A patch of leucine, isoleucine and valine side chains edged with polar groups poses a double problem: a binder must cover the hydrocarbon closely while leaving the nearby amides, hydroxyls and charges with partners or with water. Such a site lies on the strands and loops of this target, a DUF3108 domain-containing protein from Gammaproteobacteria. The binder is a nanobody. Every structure and every effect on binding described here comes from computation, with no measurement behind it.

Target sequence: MSTSSRAIICILTLVLVSFSEAQTPPQYSLDYQANANGITAKANRSLILQDDQTLHLNNTLEASLGGHLVTRIEQNSIFEITDNQLRPTIYSYQQTGLAQETQTINYNWGALVAISVENEKRWRIELSSSTFDQLSHQAALQQALINGTPNLEFPVIDEDEIETYRYRAINEEVINTPLGAFNATAVERVRNDEGRSTVFWLANDWQFVLIRMEQTDSGLTIVLELNEGTVEGTAMVPLN

Starting nanobody: EVQLVESGGGLVQAGGSLRLSCVASGISSLSPLMAWYRQPPGNERDWVATIYRDVTLAADSVKGRFTVSRDNAKNTLYLQMNSLEPEDTATYYCWDFVRNIWGQGTLVTVSS

Computed backbone of the complex, before any changes:
């Protein structure tokens, strides 16, 4: 169910909008695992700078029951750094197995329009000066933590409209993963939605790459934790 | 509206058996991925068993005693519980992973 977007009318002043000044994010490749409810999940997440100066953020997840593949999810975001801002150009989502779902978003920043396609439904969305997809906003979150930016709000295209995703830093702590212990900053997504929560743990000493994610929906919790990874070509090493 | 309704709970003596049913209505077929959970009095909800198509897996605490199965023609998920112990006392829920919906639960009480 979509809701109508409201136009915001603002008196224009020169505002130093809290946006992360976009620096080239670190490249990484990270592997995660989860086990819950008899289901084993393996996930991979990578961010790679391409020769054409685009950044490719890929996220994959495979879930199995007793060694039998149940579902596979793959997400991709291609974005670039333009005018000191992270600007997505293409987003894709594909799920197979348990469900068959596809989504793509193509951004045209010259015309300030995005075309969102979900399965067979299609929407035209007007872009603002800062608009992300489901993956690239997480790259913006990472960059905001690297820069120490206090405002963690990100406009994200969600089906037929732009929704502002908000995060709040909870604490800093040492967490244990299958790879070992890491200093981490925990951030939670702020929602007005009962029964759902999402928390990310981002490694302070490894440029705030994601090392643990906890998602609860309708009383069920899934926890993905880092099993191994590299950041800027260096293998991640836990605390002694 | 899709609904899951559990039944078959009740009072049973230790060592006894019960079969729980979860009937799905408002759909033409059960989701391929479904599970049983239970909530003991005063405790959090615990995973019992999961079924994906014909593949099943049960929690260690009930392995060998509880068997999950399905009858797609009746849109029904089953939990056969054998060799019941007092610690199996709980409200039992079925859960549909695909639709993210729970049944309302059926109480099982195992007396010693």
């Amino acid at each position: 169910m979509s809701t109508s977007s409201r136009a915001i009318i603002c008196i224009l002043t020169l505002v130093l909008v809290s946006f992360s000044e976009a620096q080239t994010p670190p490249q990484y490749s990270l592997d995660y695992q989860a086990n819950a409810n008899g289901i084993t999940a393996k996930a991979n997440r990578s961010l790679i700078l391409q020769d054409d100066q685009t950044l490719h953020l890929n996220n994959t997840l495979e879930a199995s029951l007793g060694g039998h593949l149940v579902t596979r999810i793959e997400q991709n975001s291609i974005f670039e750094i333009t005018d000191n801002q992270l600007r997505p150009t293409i987003y894709s989502y594909q799920q197979t197995g348990l469900a068959q779902e596809t989504q793509t978003i193509n951004y045209n920043w010259g015309a300030l329009v995005a075309i969102s396609v979900e399965n067979e439904k299609r929407w035209r969305i007007e872009l603002s000066s800062s608009t992300f997809d489901q993956l690239s906003h997480q790259a913006a979150l990472q960059q905001a933590l690297i820069n120490g930016t206090p405002n963690l709000e990100f406009p994200v295209i969600d089906e037929d409209e732009i929704e502002t995703y908000r995060y709040r830093a909870i604490n800093e702590e040492v967490i244990n993963t299958p790879l070992g212990a890491f200093n981490a900053t925990a951030v939670e997504r702020v929602r007005n939605d009962e029964g759902r929560s999402t928390v990310f743990w981002l490694a302070n000493d490894w440029q705030f790459v994601l090392i643990r994610m906890e998602q609860t929906d309708s009383g069920l919790t899934i926890v993905l934790e880092l099993n191994e990874g590299t950041v800027e070509g260096t293998a991640m090493v836990p605390l002694n | 509206e899709v609904q899951l309704v559990e039944s078959g709970g009740g009072l049973v003596q230790a060592g006894g058996s019960l079969r729980l049913s979860c009937v799905a209505s408002g759909i033409s077929s059960l989701s391929p991925l479904m599970a049983w959970y239970r909530q003991p009095p005063g405790n959090e909800r615990d995973w019992v068993a999961t079924i994906y198509r014909d593949v099943t897996l049960a929690a260690d605490s009930v392995k060998g005693r509880f068997t999950v199965s399905r009858d797609n023609a009746k849109n029904t998920l089953y939990l056969q519980m054998n060799s019941l112990e007092p610690e199996d006392t709980a409200t039992y829920y079925c859960w549909d992973f695909v639709r993210n919906i729970w049944g309302q639960g059926t109480l099982v009480t195992v007396s010693s």

Residues are numbered sequentially along each chain, not by an antibody scheme. In the starting model, the nanobody's CDR1 loop meets target Leu98, CDR2 lies over Leu65 and its neighbours, and CDR3 reaches Ile39, Leu98 and the stretch from Asp217 to Leu220. The binder's Tyr37, Trp47 and Thr50 hydrogen-bond to target Asn37. Each step makes a swap in the incumbent, the best design so far, and is judged against it.

## Step 1: Leu33Phe

The binder's Leu33, in CDR1, rests against target Leu98. Swapping it for phenylalanine brings a large predicted loss. The variant has no reliable pose from which to read contacts, so a poor fit of the broader ring is only a guess.

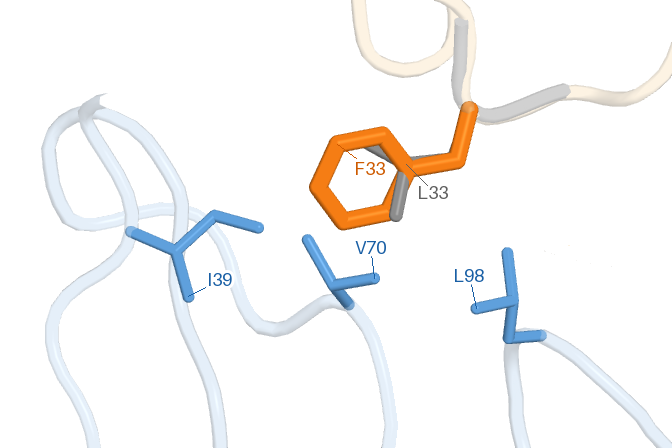
Leu33Phe is overlaid on the earlier pose, with the old side chain gray, the new one orange, and target Ile39, Val70 and Leu98 blue. Dashes in these pictures mark polar contacts in a single prediction; only those that persist from model to model count as bonds in the text.

## Step 2: Leu33Ser

The same leucine, still against target Leu98, now becomes a small, polar serine. The result is a predicted loss, and the starting design stays. Again the binder cannot be placed with confidence, though serine plausibly offers too little hydrocarbon to cover Leu98.

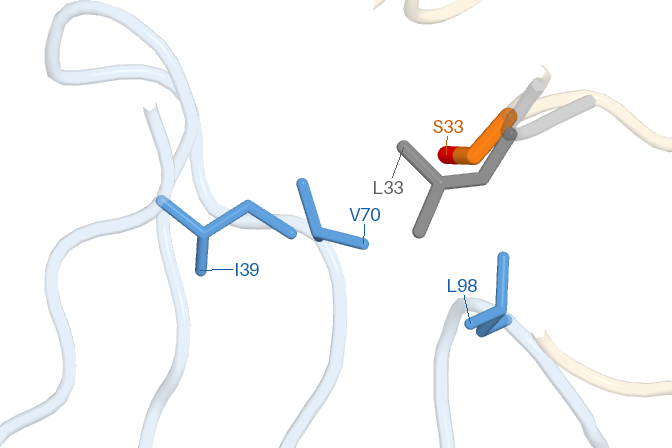
Leu33Ser is laid onto the earlier pose beside target Ile39, Val70 and Leu98.

## Step 3: Ser28Thr

Ser28, also in CDR1, has no lasting contact with the target, and threonine adds a methyl group to it. Predicted binding is essentially unchanged, so the swap is not kept. Thr28 finds no steady partner either, which probably explains the indifference.

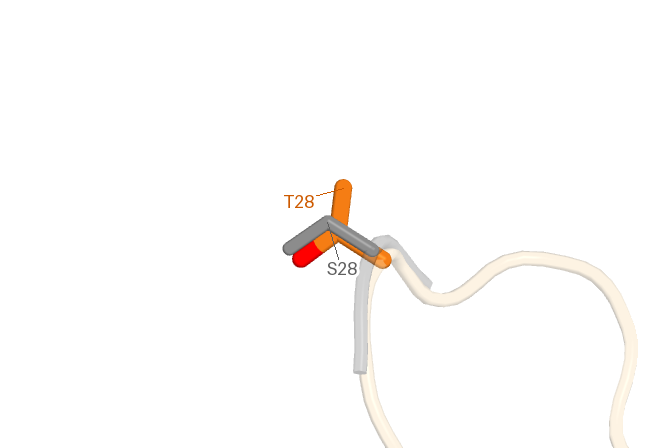
Ser28Thr is shown with no target residue near enough to draw.

## Step 4: Leu57Ile

In CDR2, Leu57 lies against target Gly38 and Leu65. Its isomer isoleucine gives a predicted gain and joins the incumbent. Ile57 keeps both contacts and adds target Gly66, while binder Tyr37 stops packing against target Asn37. Moving the branch closer to the backbone may suit the contour of these glycine-bearing loops.

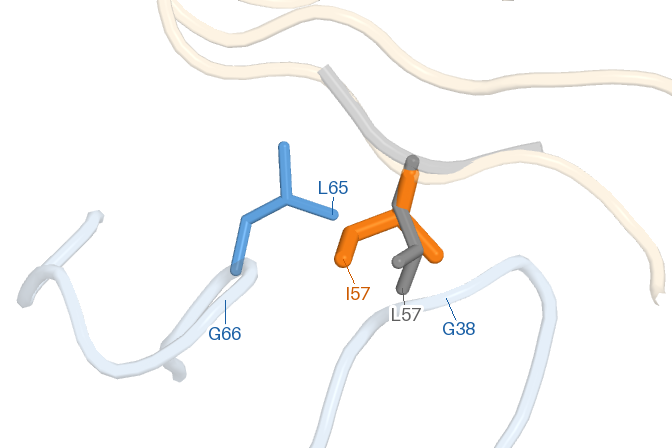
Leu57Ile appears with target Gly38, Leu65 and Gly66.

## Step 5: Ile57Ala

The new Ile57, touching target Gly38, Leu65 and Gly66, is cut back to alanine. A further predicted gain follows, and Ala57 is carried forward. It touches only Leu65, but in CDR1, Pro32 now meets target Leu98 and Leu33 reaches target Ile39. Less bulk at position 57 may let the rest of the binder settle closer, so a residue's own contacts can be a poor guide to its worth.

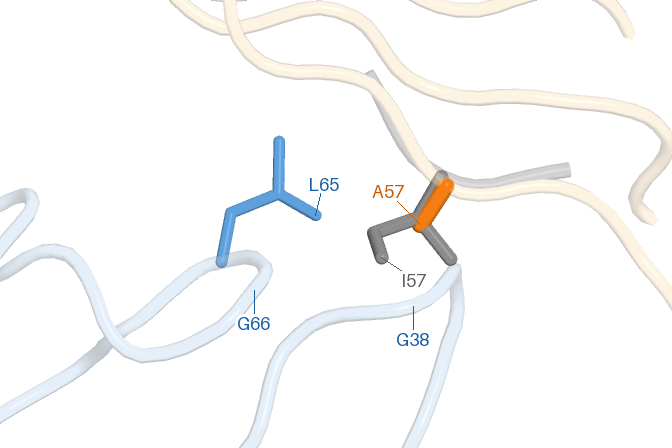
Ile57Ala is shown beside target Gly38, Leu65 and Gly66.

## Step 6: Tyr52Pro

Tyr52 of CDR2 spans target Leu65, Val70 and Leu98 in the incumbent. With proline in its place, the predicted loss is large, and no dependable pose emerges. Proline removes the aromatic surface, restricts the backbone and lacks an amide hydrogen, so lost packing and a distorted loop are both possible causes.

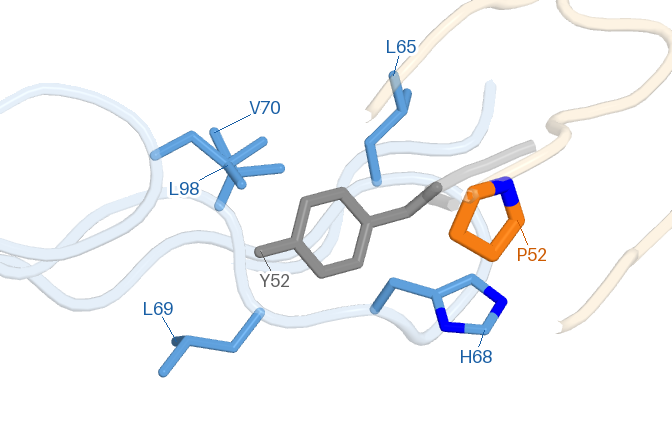
Tyr52Pro is drawn with target Leu65, His68, Leu69, Val70 and Leu98.

## Step 7: Thr50Ile

Thr50, in CDR2, hydrogen-bonds to the backbone of target Asn37 and leans on Leu65. Isoleucine, similarly branched but without a hydroxyl, produces a large predicted loss.

Ile50 touches target Ile39 and Leu65 but cannot make that bond, and binder Trp47 loses its own bond to the same backbone. The binder's Leu33 and Ala57 also give up packing, although Asn100 gains a hydrogen bond to target Ser218. Extra hydrocarbon seems a poor trade for polar partners at Asn37.

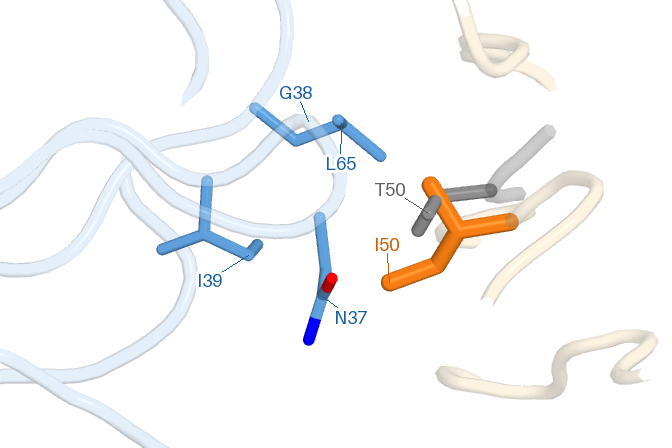
Thr50Ile sits among target Asn37, Gly38, Ile39 and Leu65.

## Step 8: Leu33Glu

Binder Leu33, which now touches both Ile39 and Leu98 of the target, is swapped for glutamate. This causes a large predicted loss and leaves the pose uncertain. A likely reason is the cost of stripping water from a carboxylate between two nonpolar side chains.

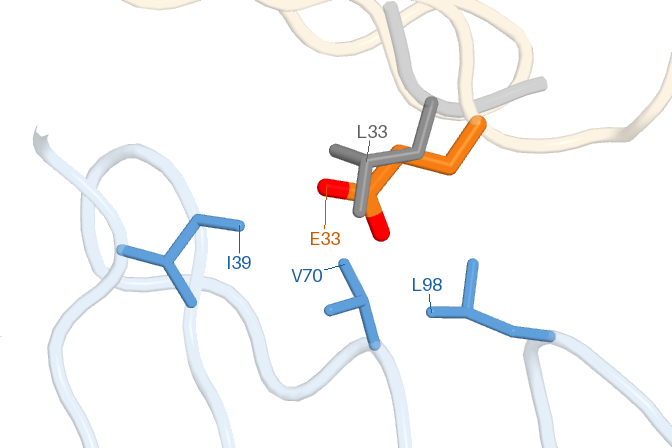
Leu33Glu is shown with target Ile39, Val70 and Leu98.

## Step 9: Leu33Ile

Isoleucine preserves the size and nonpolar character of Leu33 where it meets target Ile39 and Leu98. The outcome is a large predicted loss. Ile33 retains only Leu98, which binder Phe97 now also touches, while the binder's Trp95 and Trp102 lose, respectively, packing and a backbone hydrogen bond at target Ser218. Shape appears to matter: the exchange that helps at position 57 is costly here.

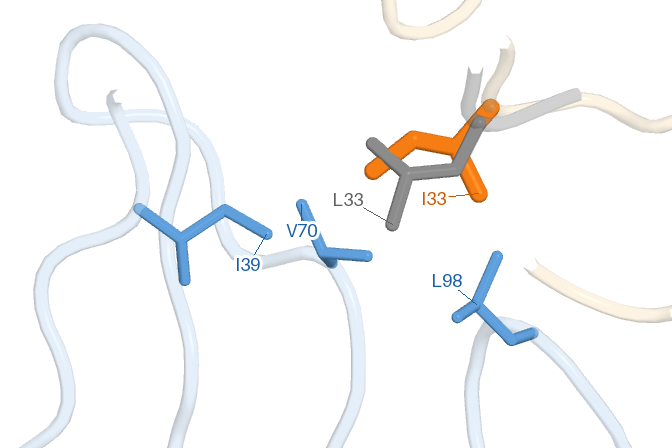
Leu33Ile appears next to target Ile39, Val70 and Leu98.

## Step 10: Leu33Val

Valine puts a shorter branched side chain where Leu33 bridges target Ile39 and Leu98. It too yields a large predicted loss. Val33 misses Ile39, and binder Phe97 again picks up Leu98. Binder Trp95 stops packing on target Ser218, as does Trp102 on Leu220. Valine and isoleucine both branch at the first side-chain carbon, which suggests that leucine's more distant fork is what spans the gap.

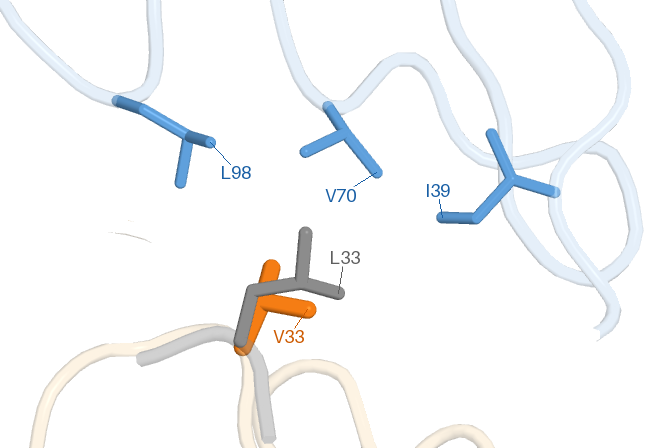
Leu33Val is drawn alongside target Ile39, Val70 and Leu98.

## Step 11: Phe97Asn

The ring of Phe97, in CDR3, lies against target Asn37 and Ile39. Replacing it with asparagine leads to a predicted loss.

The binder shifts, and Asn97 contacts target Thr221, hydrogen-bonding to its backbone. Binder Pro32 moves from target Leu98 to Gly219, and other new contacts form, but Leu33 leaves Leu98 and Tyr37 leaves Leu220. The ring may help hold a pose that the new hydrogen bond cannot make up for.

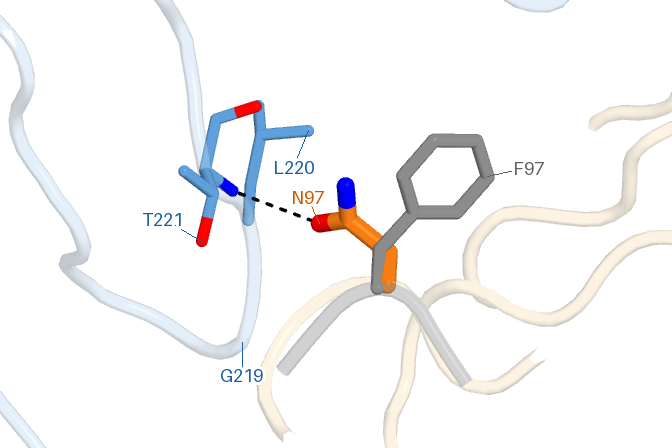
Phe97Asn is shown with the old binder laid onto the new pose, near target Gly219, Leu220 and Thr221.

## Step 12: Val55Thr

Val55 of CDR2 touches target Leu65 and His68. Threonine has nearly the same shape, with a hydroxyl replacing one methyl. The predicted loss is large.

Thr55 keeps only His68, and the pose moves. Binder Tyr37 switches its hydrogen bond to the backbone of target Asn37, Trp47 loses its bond there, and Leu33 parts from Ile39, while framework Arg45 gains bonds to target Asn37 and Ser218. Leu65 probably prefers a nonpolar neighbour, though that alone hardly explains so wide a rearrangement.

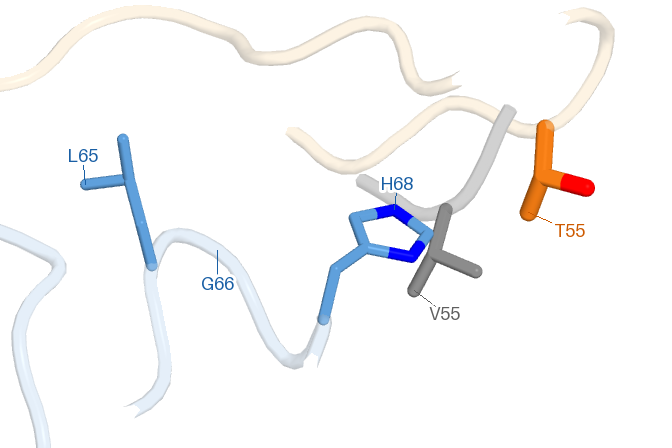
Val55Thr appears with target Leu65, Gly66 and His68.

## Step 13: Phe97Val

Binder Phe97, against target Asn37 and Ile39, this time becomes valine, smaller but still nonpolar. A large predicted loss results. Val97 makes no stable contact, and the binder's Trp95 and Trp102 lose their interactions with target Ser218. Taken with the asparagine variant, this suggests that the position needs the ring's reach and that hydrophobicity alone is not enough.

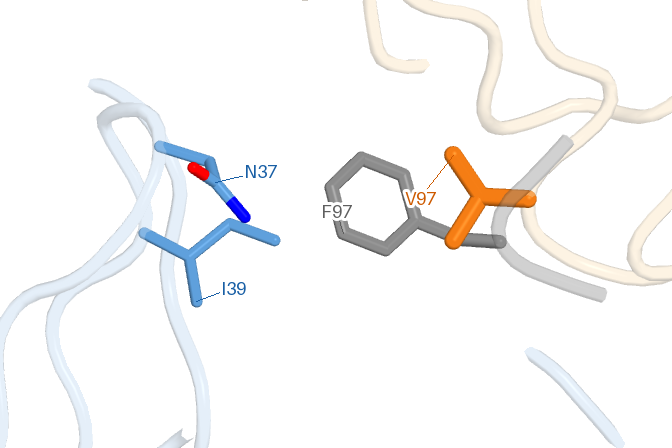
Phe97Val is drawn beside target Asn37 and Ile39.

## Step 14: Asn100Lys

Asn100 in CDR3 hydrogen-bonds to target Asp217 and Ser218 in the starting model, but only grazes them in the incumbent. Lysine here delivers a predicted gain and is kept. Lys100 forms a salt bridge with Asp217, while binder Pro32 loses touch with target Leu98. The long, positively charged side chain probably engages the carboxylate better than a short, neutral amide can.

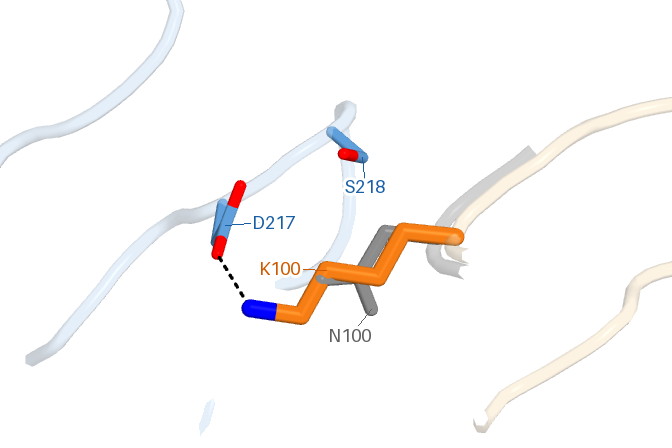
Asn100Lys is shown with target Asp217 and Ser218.

## Step 15: Thr56Ser

Thr56 of CDR2 only brushes target Leu65, and serine removes its methyl group. The prediction stays about level, so the incumbent keeps threonine. Ser56 is just as marginal a contact, which may be why it matters little. Binder Val55 and Ala57 do stop packing against Leu65, a change the outcome does not reflect.

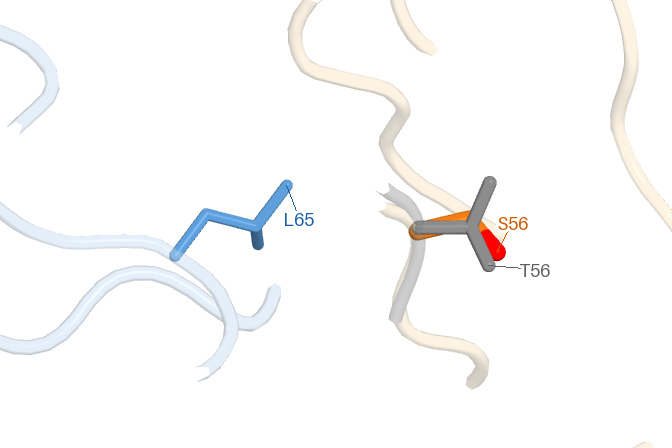
Thr56Ser appears beside target Leu65.

## Step 16: Leu33Phe

Phenylalanine again replaces Leu33, which now touches target Ile39 and Leu98 in a binder carrying Ala57 and Lys100. The swap gives a predicted loss, milder than in step 1. This time there is a pose to inspect: Phe33 keeps both partners and adds target Val70. These contacts do not explain the loss, though the rigid ring may fit with some strain.

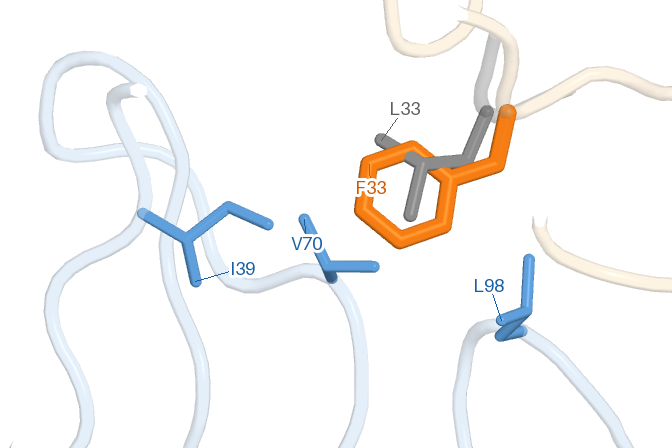
Leu33Phe is drawn with target Ile39, Val70 and Leu98.

## The resulting design

The best design is the incumbent from step 14, which differs from the start by Leu57Ala + Asn100Lys. It shows a large predicted gain over the starting nanobody, and its interface is modelled with confidence.

Final nanobody: EVQLVESGGGLVQAGGSLRLSCVASGISSLSPLMAWYRQPPGNERDWVATIYRDVTAAADSVKGRFTVSRDNAKNTLYLQMNSLEPEDTATYYCWDFVRKIWGQGTLVTVSS

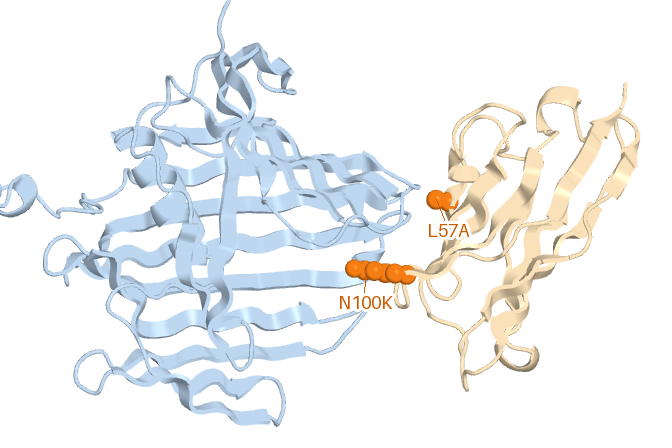
The whole final complex shows the target in pale blue and the binder in pale orange, with the side chains from Leu57Ala + Asn100Lys as orange spheres.

## What this target wants

Over the nonpolar patch, the predictions favor side chains of particular shapes. Binder position 33 prefers leucine, bridging target Ile39 and Leu98, to every alternative tried, whether larger, smaller, charged or differently branched. Aromatic rings suit position 52, across target Leu65, Val70 and Leu98, and position 97, against Ile39. Near target Leu65, the models favor nonpolar valine at 55 and a small residue at 57. Conservative swaps at 28 and 56 make little difference.

At the polar edge, the predictions favor matched partners: a hydroxyl at binder position 50 for the backbone of target Asn37, and a positive charge at 100 for Asp217. The binder's Tyr37 and Trp47 also bond to Asn37, and Trp95 and Trp102 meet target Ser218 and Leu220, though no swap tests these residues.

The changes to avoid, on these predictions, are replacing Leu33, putting proline at 52, shrinking the ring at 97, adding a hydroxyl at 55 and trading the one at 50 for hydrocarbon. Even a swap between near twins, or one that adds a contact, can weaken modelled binding at this site.